Antibody Fv design against 3-aminobutyryl-CoA ammonia lyase

This site on 3-aminobutyryl-CoA ammonia lyase from Lentzea aerocolonigenes posed a problem of mixed charge. Arginines lay among aspartates and glutamates, with few nonpolar side chains between them, and burying charged groups is costly unless new partners replace the water they lose. All structures and changes in binding described here were predicted, not measured.

Target sequence: MTTASLRVRIGGEEGHYGGGLVDGARVLKLFGDVLTEITVRTDGDEGLLSEYTEVKFHAPVRPGDFIEARGSVVRETRLRRVVELTAHKVIAARPDKAETAAEVLAEPELVCTATATTVVPREGS

Starting Fv: VH: QVQLVQSGAEVKKPGASVKVSCKASGYTSTNIIINWVRQAPGQGLEWIGWIKLKTGFTKYNEKFKGRVTMTRDTSISTAYMELSRLRSDDTAVYYCATDANYTVLVLAYWGQGTLVTVSS VL: DIQMTQSPSSLSASVGDRVTITCKASQNIDDYLAWFQQKPGKAPKALIYSATNLQSGVPSRFSGSGSGTDFTLTISSLQPEDFATYYCQQVSSAPETFGQGTKLEIK

This is the structural model for those sequences.
């Protein structure tokens, strides 16, 4: 079973509007990087994201949070890799305590789940 | 138009090995996946596995794992399937086949078939 | 492994008849199913991909339906050239598997 994971810290410049939240699209970009690694492992090619069949946002993400994305191939046909994706907050920013405060969570908080499909397009088509 | 041309018929004794070739032409992509499917006389179709011509990545039907090896030679656009430790019930027509394109999951192009006869 | 069970195993019909062949998967395969026609001494010919989509060059009298576990190939008005053996194939996961075949014979 092919898997991949990536952990990043969400930068301050990634905040959206004055609410101090991160656009859901940022998590999808992280999933995109995980999907690319999976396709490199399965196909020797960066591949192409063909579709998301489901995306659910379970909790907000803030600048300063550390997010860990994980992907696991759950269906592999000759042409397609179907991947289940999860993103967890493992370190939470705590601006309520102090501007630079953060907390290592005892239990990672689920922030996003998704299902996506990658393919490898032909060259020169 | 994709064309798949296979090597000729083979007669083998039990315990021997056979290597069937499949030359692909008429395609515009290096990411062609060659599938191998066999059909025993009077029987249905049985998937053996596939090989990605560009990378050499393979997937084998567990039934044949340990006895089947798929390879390729990209310089002549040819895939190979070798089946070892042959038994009489390996007598079949062996086909290579590939998908219509990289998004359509159907074996649209087939070779002419290679009869492998295993007899004592 | 996913088992594919076709019904019937054989069928006799006349030119002009409507024929239905079914294929049942032992577990959900979504729409990852193809249909093939095979005549004696020939390689299989693809008819339907993704359960319902007609392959290029295949007459419109052929159609596919279903998803999940239950699938159907329909020939709306049999022609003399349609007498052959038909196979379904699941392409959802390895090992990819074919149904046992349905032989369609002239009555």
């Amino acid at each position: 079973m092919t898997t991949a994971s990536l952990r990043v810290r969400i930068g301050g410049e990634e905040g959206h509007y004055g609410g101090g939240l991160v656009d859901g699209a940022r998590v999808l970009k992280l999933f995109g990087d995980v999907l690319t690694e999976i396709t490199v492992r399965t196909d020797g090619d960066e591949g192409l994201l063909s579709e998301y069949t489901e995306v659910k946002f379970h909790a907000p993400v803030r600048p300063g949070d550390f997010i860990e994305a994980r992907g696991s191939v759950v269906r592999e046909t000759r042409l397609r890799r179907v991947v289940e994706l999860t993103a967890h907050k493992v370190i939470a920013a705590r601006p309520d305590k102090a501007e630079t405060a953060a907390e290592v969570l005892a239990e990672p908080e689920l922030v996003c789940t998704a299902t996506a499909t990658t393919v490898v397009p032909r060259e020169g088509s | 138009q994709v064309q798949l041309v296979q090597s000729g018929a083979e007669v083998k004794k039990p315990g021997a090995s056979v290597k069937v070739s499949c030359k692909a032409s008429g395609y515009t992509s290096t990411n062609i996946i060659i599938n191998w499917v066999r059909q025993a006389p009077g029987q249905g179709l049985e998937w053996i596995g596939w090989i990605k011509l560009k990378t050499g990545f393979t997937k084998y039907n567990e039934k044949f794992k340990g006895r089947v090896t798929m390879t390729r030679d990209t310089s002549i656009s040819t895939a190979y399937m070798e089946l070892s430790r042959l038994r009489s019930d390996d007598t079949a027509v062996y086909y290579c086949a590939t998908d219509a394109n990289y998004t359509v999951l159907v074996l649209a192009y087939w070779g002419q078939g290679t009869l492998v006869t295993v007899s004592s | 492994d996913i088992q594919m069970t076709q019904s019937p195993s054989s069928l006799s019909a006349s030119v002009g008849d409507r024929v239905t062949i079914t294929c049942k998967a032992s577990q959900n395969i979504d729409d990852y199913l193809a249909w093939f026609q095979q005549k004696p001494g020939k390689a299989p010919k693809a008819l339907i991909y993704s359960a319902t989509n007609l392959q290029s060059g295949v007459p419109s009298r052929f159609s596919g339906s279903g998803s999940g576990t239950d699938f159907t190939l329909t020939i709306s008005s049999l022609q003399p050239e349609d007498f052959a053996t038909y196979y379904c194939q699941q392409v959802s996961s390895a090992p990819e598997t074919f149904g046992q075949g349905t032989k369609l014979e002239i009555k």

Binder residues are labelled heavy or light, and residues with no chain label belong to the target. Numbering is sequential along each chain and follows no antibody scheme. Each round began from the current lead, the best design up to that point.

Round 1. Heavy Thr55Tyr/light Gln89Leu changed a CDR-H2 threonine that grazed target Asp43 and a CDR-L3 glutamine that grazed target Arg78. The predicted binding outcome, relative to the starting design, was a loss, and both mutations were dropped. Neither new side chain could be placed reliably, so the contacts offered no explanation.

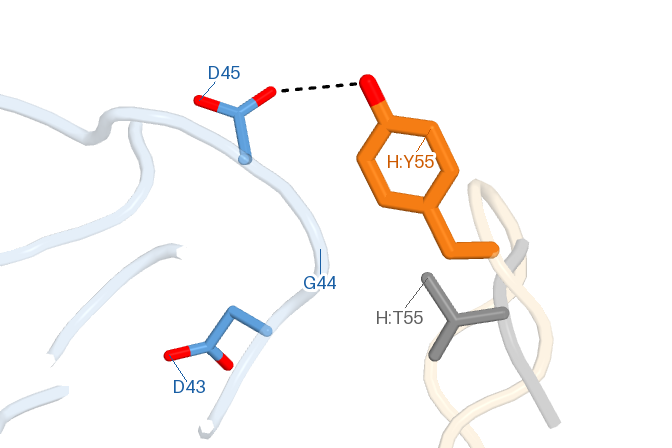
Heavy Thr55Tyr is shown near target Asp43, Gly44 and Asp45, with the old side chain gray, the new one orange and target residues blue. Each close-up shows one of several predicted models, with close polar atoms joined by dashes; a bond that most other predictions lack is treated as absent in the text.

Round 2. Heavy Thr103Gly/light Ala94Pro altered a CDR-H3 residue whose backbone hydrogen-bonded to Arg80 and a CDR-L3 residue with no consistent target contact. The pair seemed to help modelled binding and entered the current lead. The glycine only brushed Leu79 and Arg80, and the proline brushed Glu76. Heavy Lys59 gained a salt bridge to Glu76 and heavy Trp50 settled against Thr77, although light Ser92 lost its hydrogen bond to Arg75. Altered loop flexibility may have reseated the interface, but neither mutation could be credited alone.

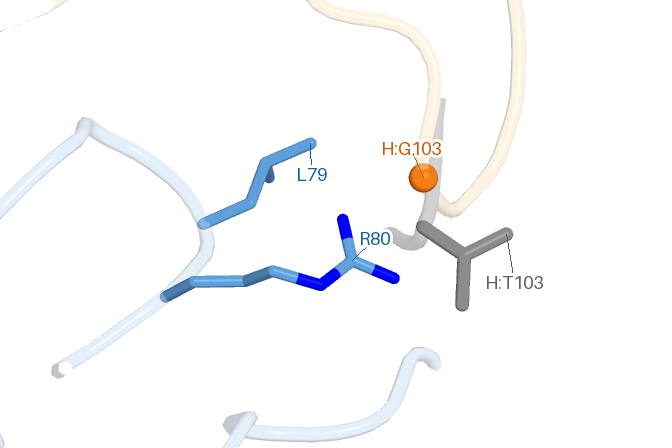
Heavy Thr103Gly is shown beside target Leu79 and Arg80.

Round 3. Heavy Asp99Phe replaced a CDR-H3 aspartate that formed a salt bridge with Arg78. Introduced into the binder, it gave a predicted affinity that was severely compromised, and it was discarded. The phenylalanine's position was uncertain. A bulky, uncharged ring probably deprived the arginine of a counter-charge and may also have crowded it.

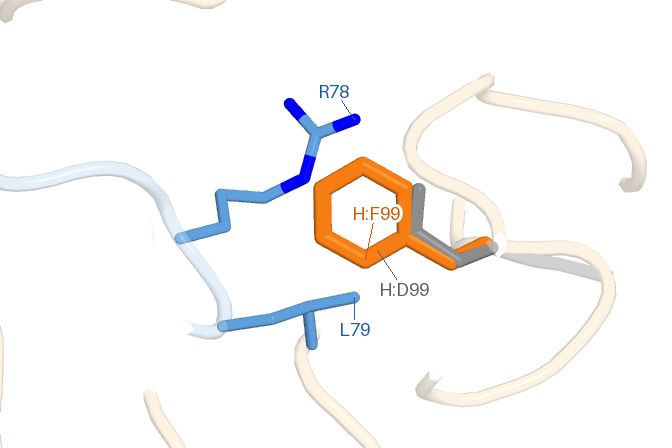
Heavy Asp99Phe is overlaid on the earlier design's pose, with target Arg78 and Leu79.

Round 4. Heavy Lys52Leu changed a CDR-H2 lysine that paired with Asp43 but also sat near the positive charge of Arg81. Against the current lead, the computed binding outcome was a gain, and the mutation was kept. Leucine still rested against Asp43, and heavy Tyr102 picked up a hydrogen bond to the Val120 backbone. Relief from repulsion, together with the lower cost of burying a neutral side chain, plausibly outweighed the lost salt bridge.

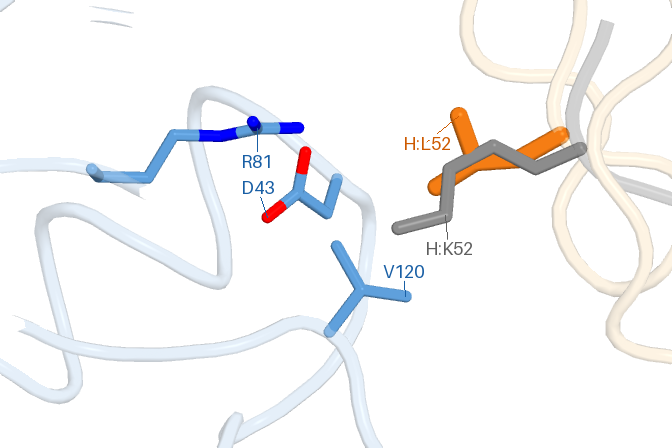
Heavy Lys52Leu is shown with target Asp43, Arg81 and Val120.

Round 5. Heavy Leu105Glu replaced a CDR-H3 leucine that lay against Thr77 and Leu79. It appeared to help predicted binding and was carried forward. The glutamate ran along Thr77, Arg78 and Leu79, hydrogen-bonded to Thr77 and the Leu79 backbone, and formed a salt bridge with Arg80. The backbone bond from heavy position 103 to Arg80 also returned. The glutamate's methylenes likely preserved the packing while its carboxylate satisfied polar groups that leucine could not.

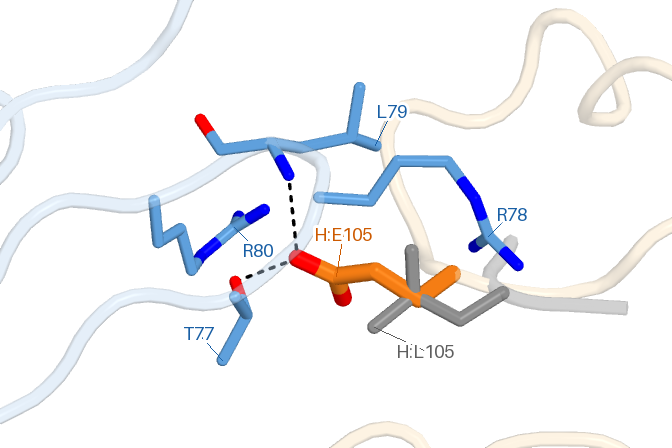
Heavy Leu105Glu is shown along target Thr77, Arg78, Leu79 and Arg80.

Round 6. Heavy Phe57Lys exchanged a CDR-H2 ring that covered Thr42, Asp43 and Gly44 at the end of a target helix. The resulting affinity was predicted to be badly compromised, so phenylalanine stayed. Lysine made salt bridges with Asp43 and Glu76 and a hydrogen bond to the Thr42 backbone, but it also approached Arg81. The new polar contacts apparently could not repay that repulsion and the loss of the ring's broad packing.

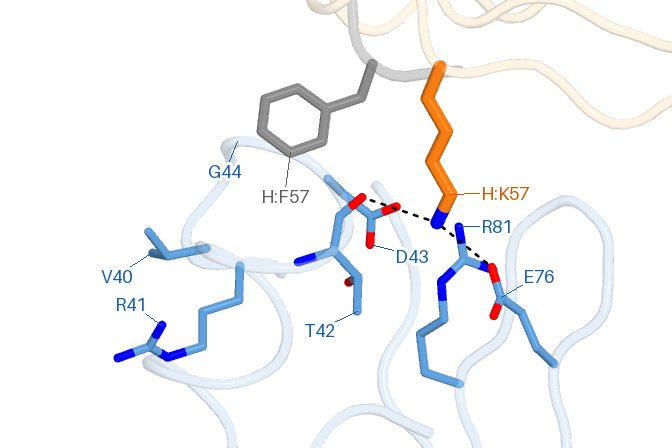
Heavy Phe57Lys is shown with target Val40 through Gly44, Glu76 and Arg81.

Round 7. Heavy Tyr102Val/heavy Gly103Leu changed adjacent CDR-H3 residues, the first by then only skimming Arg122 and the second bonded through its backbone to Arg80. Compared with the current lead, the predicted binding outcome was a wash, and neither was adopted. Valine contacted Pro121 and Arg122, while leucine kept the bond to Arg80. A main-chain bond need not depend on the side chain, which may explain some of this tolerance.

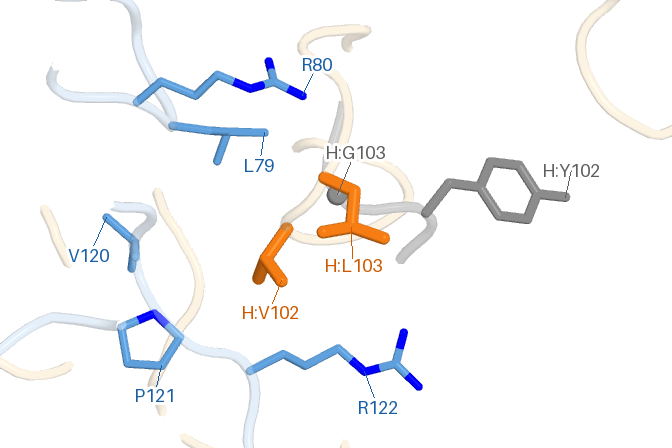
Heavy Tyr102Val/heavy Gly103Leu is shown with target Leu79, Arg80 and Val120 through Arg122, the old binder overlaid on the new pose.

Round 8. Heavy Ile33Tyr replaced a CDR-H1 isoleucine that leaned on Arg78 and Val120. It seemed to help computed binding and joined the current lead. Tyrosine lay against Arg78 and Leu79 and hydrogen-bonded to both Asp43 and Arg81, while heavy Leu52 took up contact with Val120. A hydroxyl can both donate and accept hydrogen bonds, which probably suited a spot between opposite charges.

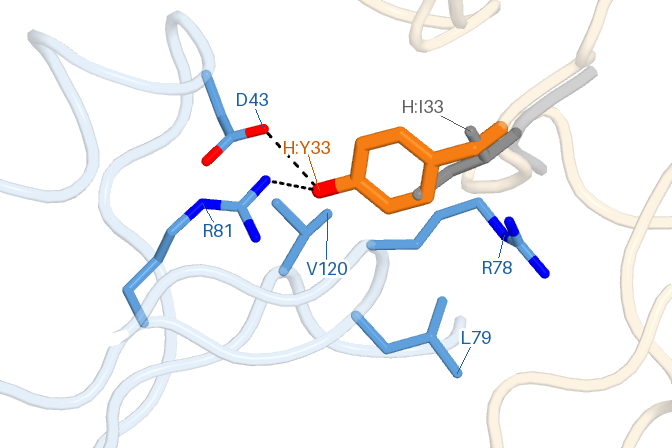
Heavy Ile33Tyr is shown among target Asp43, Arg78, Leu79, Arg81 and Val120.

Round 9. Heavy Leu53Phe/heavy Tyr102Thr altered residues in CDR-H2 and CDR-H3 that had no persistent target contact at this stage. Together they gave a predicted affinity that was improved, and both were kept. Neither new residue engaged the target steadily. In CDR-H1, however, heavy Thr28 gained a hydrogen bond to Arg122, and heavy Ser29 met Arg122 and bonded to the Glu123 backbone, while heavy Asn31 lost its bond to the Pro121 backbone. The benefit may have been indirect and could not be assigned to either mutation.

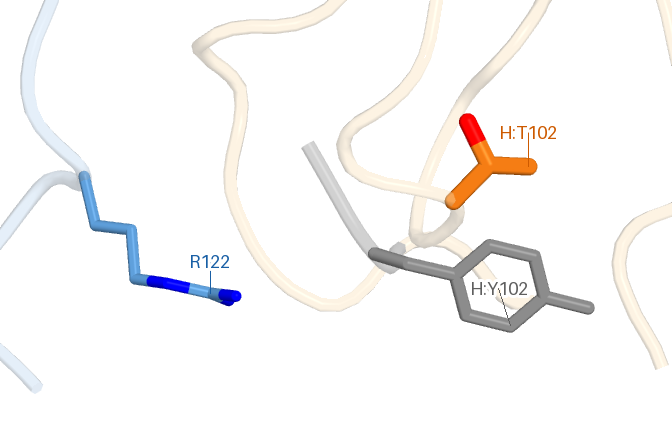
Heavy Tyr102Thr is shown with target Arg122.

Round 10. Heavy Glu105Asp/light Glu96Tyr changed the glutamate that spanned Thr77 through Arg80 and a CDR-L3 glutamate salt-bridged to Arg78. The modelled binding outcome was a large loss, and the current lead stood. The shorter aspartate paired with Arg78 instead of Arg80 and lacked the hydrogen bonds to Thr77 and Leu79. Tyrosine contacted Arg78 and bonded to the backbone of Glu76 and Thr77, but supplied no charge. Lost reach, a lost counter-charge or both could have been responsible.

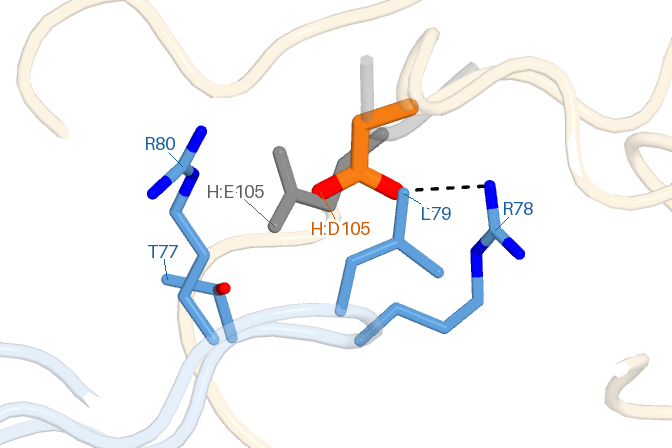
Heavy Glu105Asp is shown beside target Thr77, Arg78, Leu79 and Arg80.

Round 11. Heavy Asn35Tyr/heavy Leu107Val replaced CDR-H1 and CDR-H3 residues that both pressed against Arg78, the asparagine also hydrogen-bonding to it. The pair seemed to hurt predicted binding severely and was dropped. Tyrosine kept contact without the hydrogen bond, and valine hardly reached the arginine. The fit around Arg78 likely suffered, although each mutation's share was unknown.

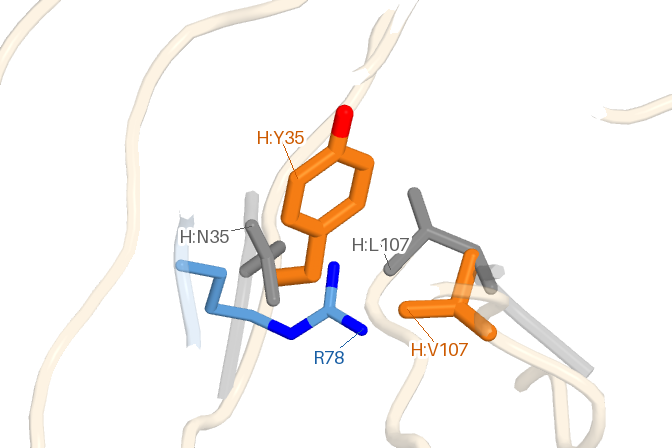
Heavy Asn35Tyr/heavy Leu107Val is shown with target Arg78.

Round 12. Heavy Phe57Leu put an aliphatic side chain in place of the ring over Thr42, Asp43 and Gly44. In the binder, it gave a computed affinity that was sharply reduced, and it was not kept. Leucine made only glancing contact with Thr42, and the CDR-H1 contacts gained in round 9 disappeared. Hydrophobicity alone seemed insufficient here, suggesting that the ring's size and flat face mattered.

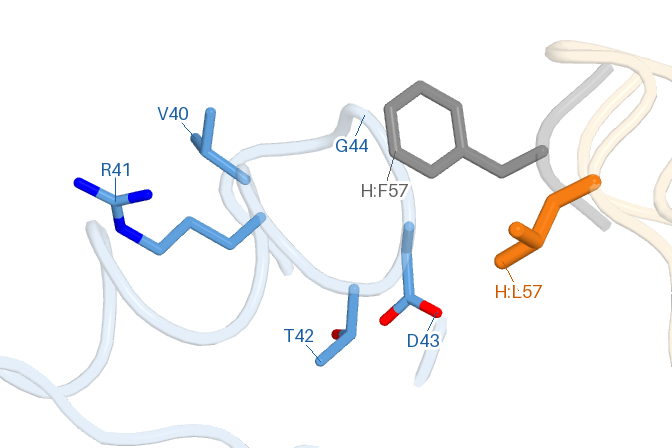
Heavy Phe57Leu is shown with target Val40 through Gly44.

Round 13. Heavy Phe57Pro/heavy Leu107Val changed the same ring along with the leucine that flanked Arg78. Set against the current lead, the predicted binding outcome was a large loss, and both were discarded. Proline retained only the Asp43 contact, and valine again scarcely met Arg78. Reduced packing at both sites was a plausible cause, but heavy Leu107Val was never tested alone.

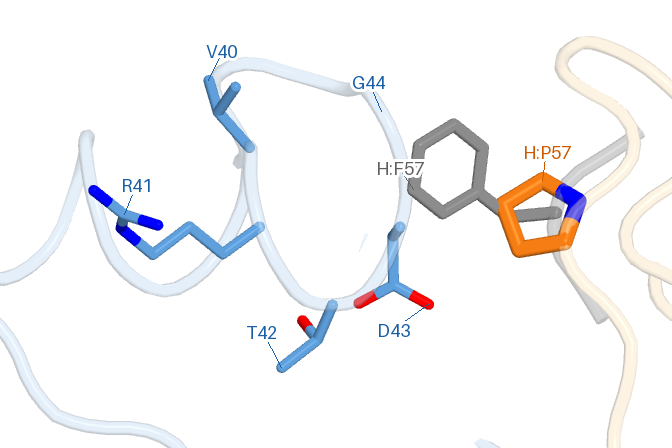
Heavy Phe57Pro is shown with target Val40 through Gly44.

Round 14. Light Ser93Asp replaced a CDR-L3 serine in faint contact with Glu76. It appeared binding-neutral in the prediction, and serine stayed. Aspartate lay against Arg75 and hydrogen-bonded to the Glu76 backbone without forming a salt bridge. The cost of desolvating its charge may have cancelled these additions.

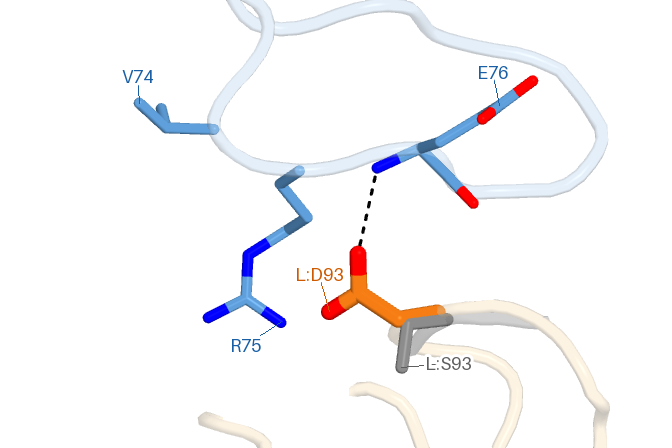
Light Ser93Asp is shown near target Val74, Arg75 and Glu76.

Round 15. Heavy Ser29Thr added a methyl group to a CDR-H1 residue that touched Arg122 and bonded to the Glu123 backbone. It gave an expected affinity that was conserved, and the current lead was unchanged. Threonine kept the Arg122 contact, but the bond to Glu123 was lost, as was that between heavy Thr28 and Arg122. Those hydrogen bonds therefore probably contributed little on their own.

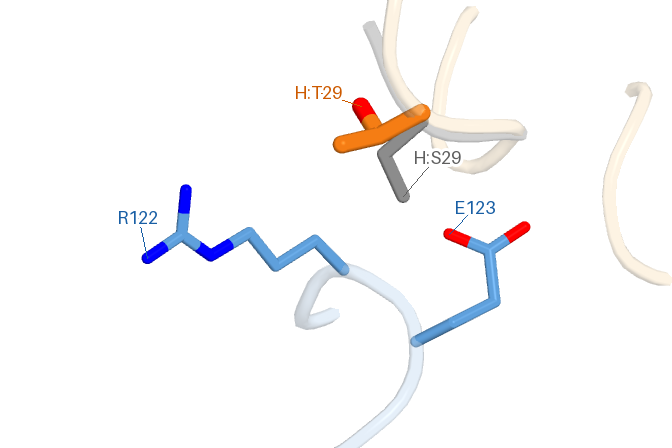
Heavy Ser29Thr is shown beside target Arg122 and Glu123.

The best design overall was the one from round 9, which was predicted to bind far better than the start and had a confidently modelled interface. It carried heavy Ile33Tyr/Lys52Leu/Leu53Phe/Tyr102Thr/Thr103Gly/Leu105Glu and light Ala94Pro.

Final Fv: VH: QVQLVQSGAEVKKPGASVKVSCKASGYTSTNIYINWVRQAPGQGLEWIGWILFKTGFTKYNEKFKGRVTMTRDTSISTAYMELSRLRSDDTAVYYCATDANTGVEVLAYWGQGTLVTVSS VL: DIQMTQSPSSLSASVGDRVTITCKASQNIDDYLAWFQQKPGKAPKALIYSATNLQSGVPSRFSGSGSGTDFTLTISSLQPEDFATYYCQQVSSPPETFGQGTKLEIK

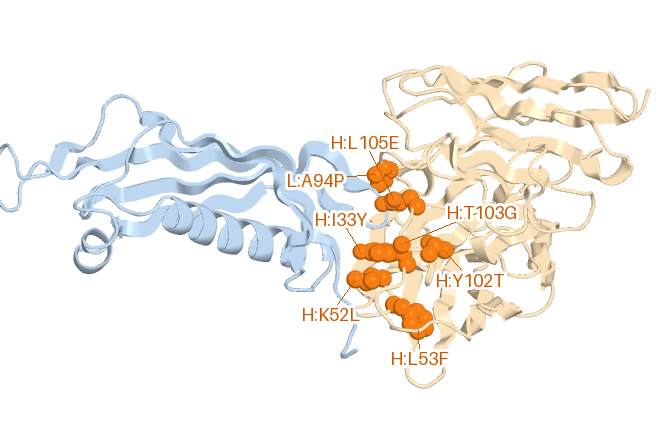
The whole final complex is shown with the target pale blue, the binder pale orange and the side chains that differ from the start as orange spheres.

Taken together, the predictions favored a binder that enclosed target Arg78, with carboxylates at heavy 99 and light 96, a hydrogen-bonding asparagine at heavy 35, and packing from heavy Trp50 and heavy Leu107. Of these, only heavy Asp99 was tested in isolation. At heavy 105 they favored glutamate, long enough to follow the target loop and reach Arg80. Around the opposite charges of Asp43 and Arg81 they preferred neutral side chains: a hydrogen-bonding tyrosine at heavy 33, a nonpolar leucine at heavy 52, and an aromatic ring at heavy 57 over the helix end. Heavy 29, 102 and 103 and light 93 appeared more tolerant. The predictions argued against placing lysine near Arg81, stripping charge or close contacts from around Arg78, and giving up the ring at heavy 57, even in exchange for new salt bridges.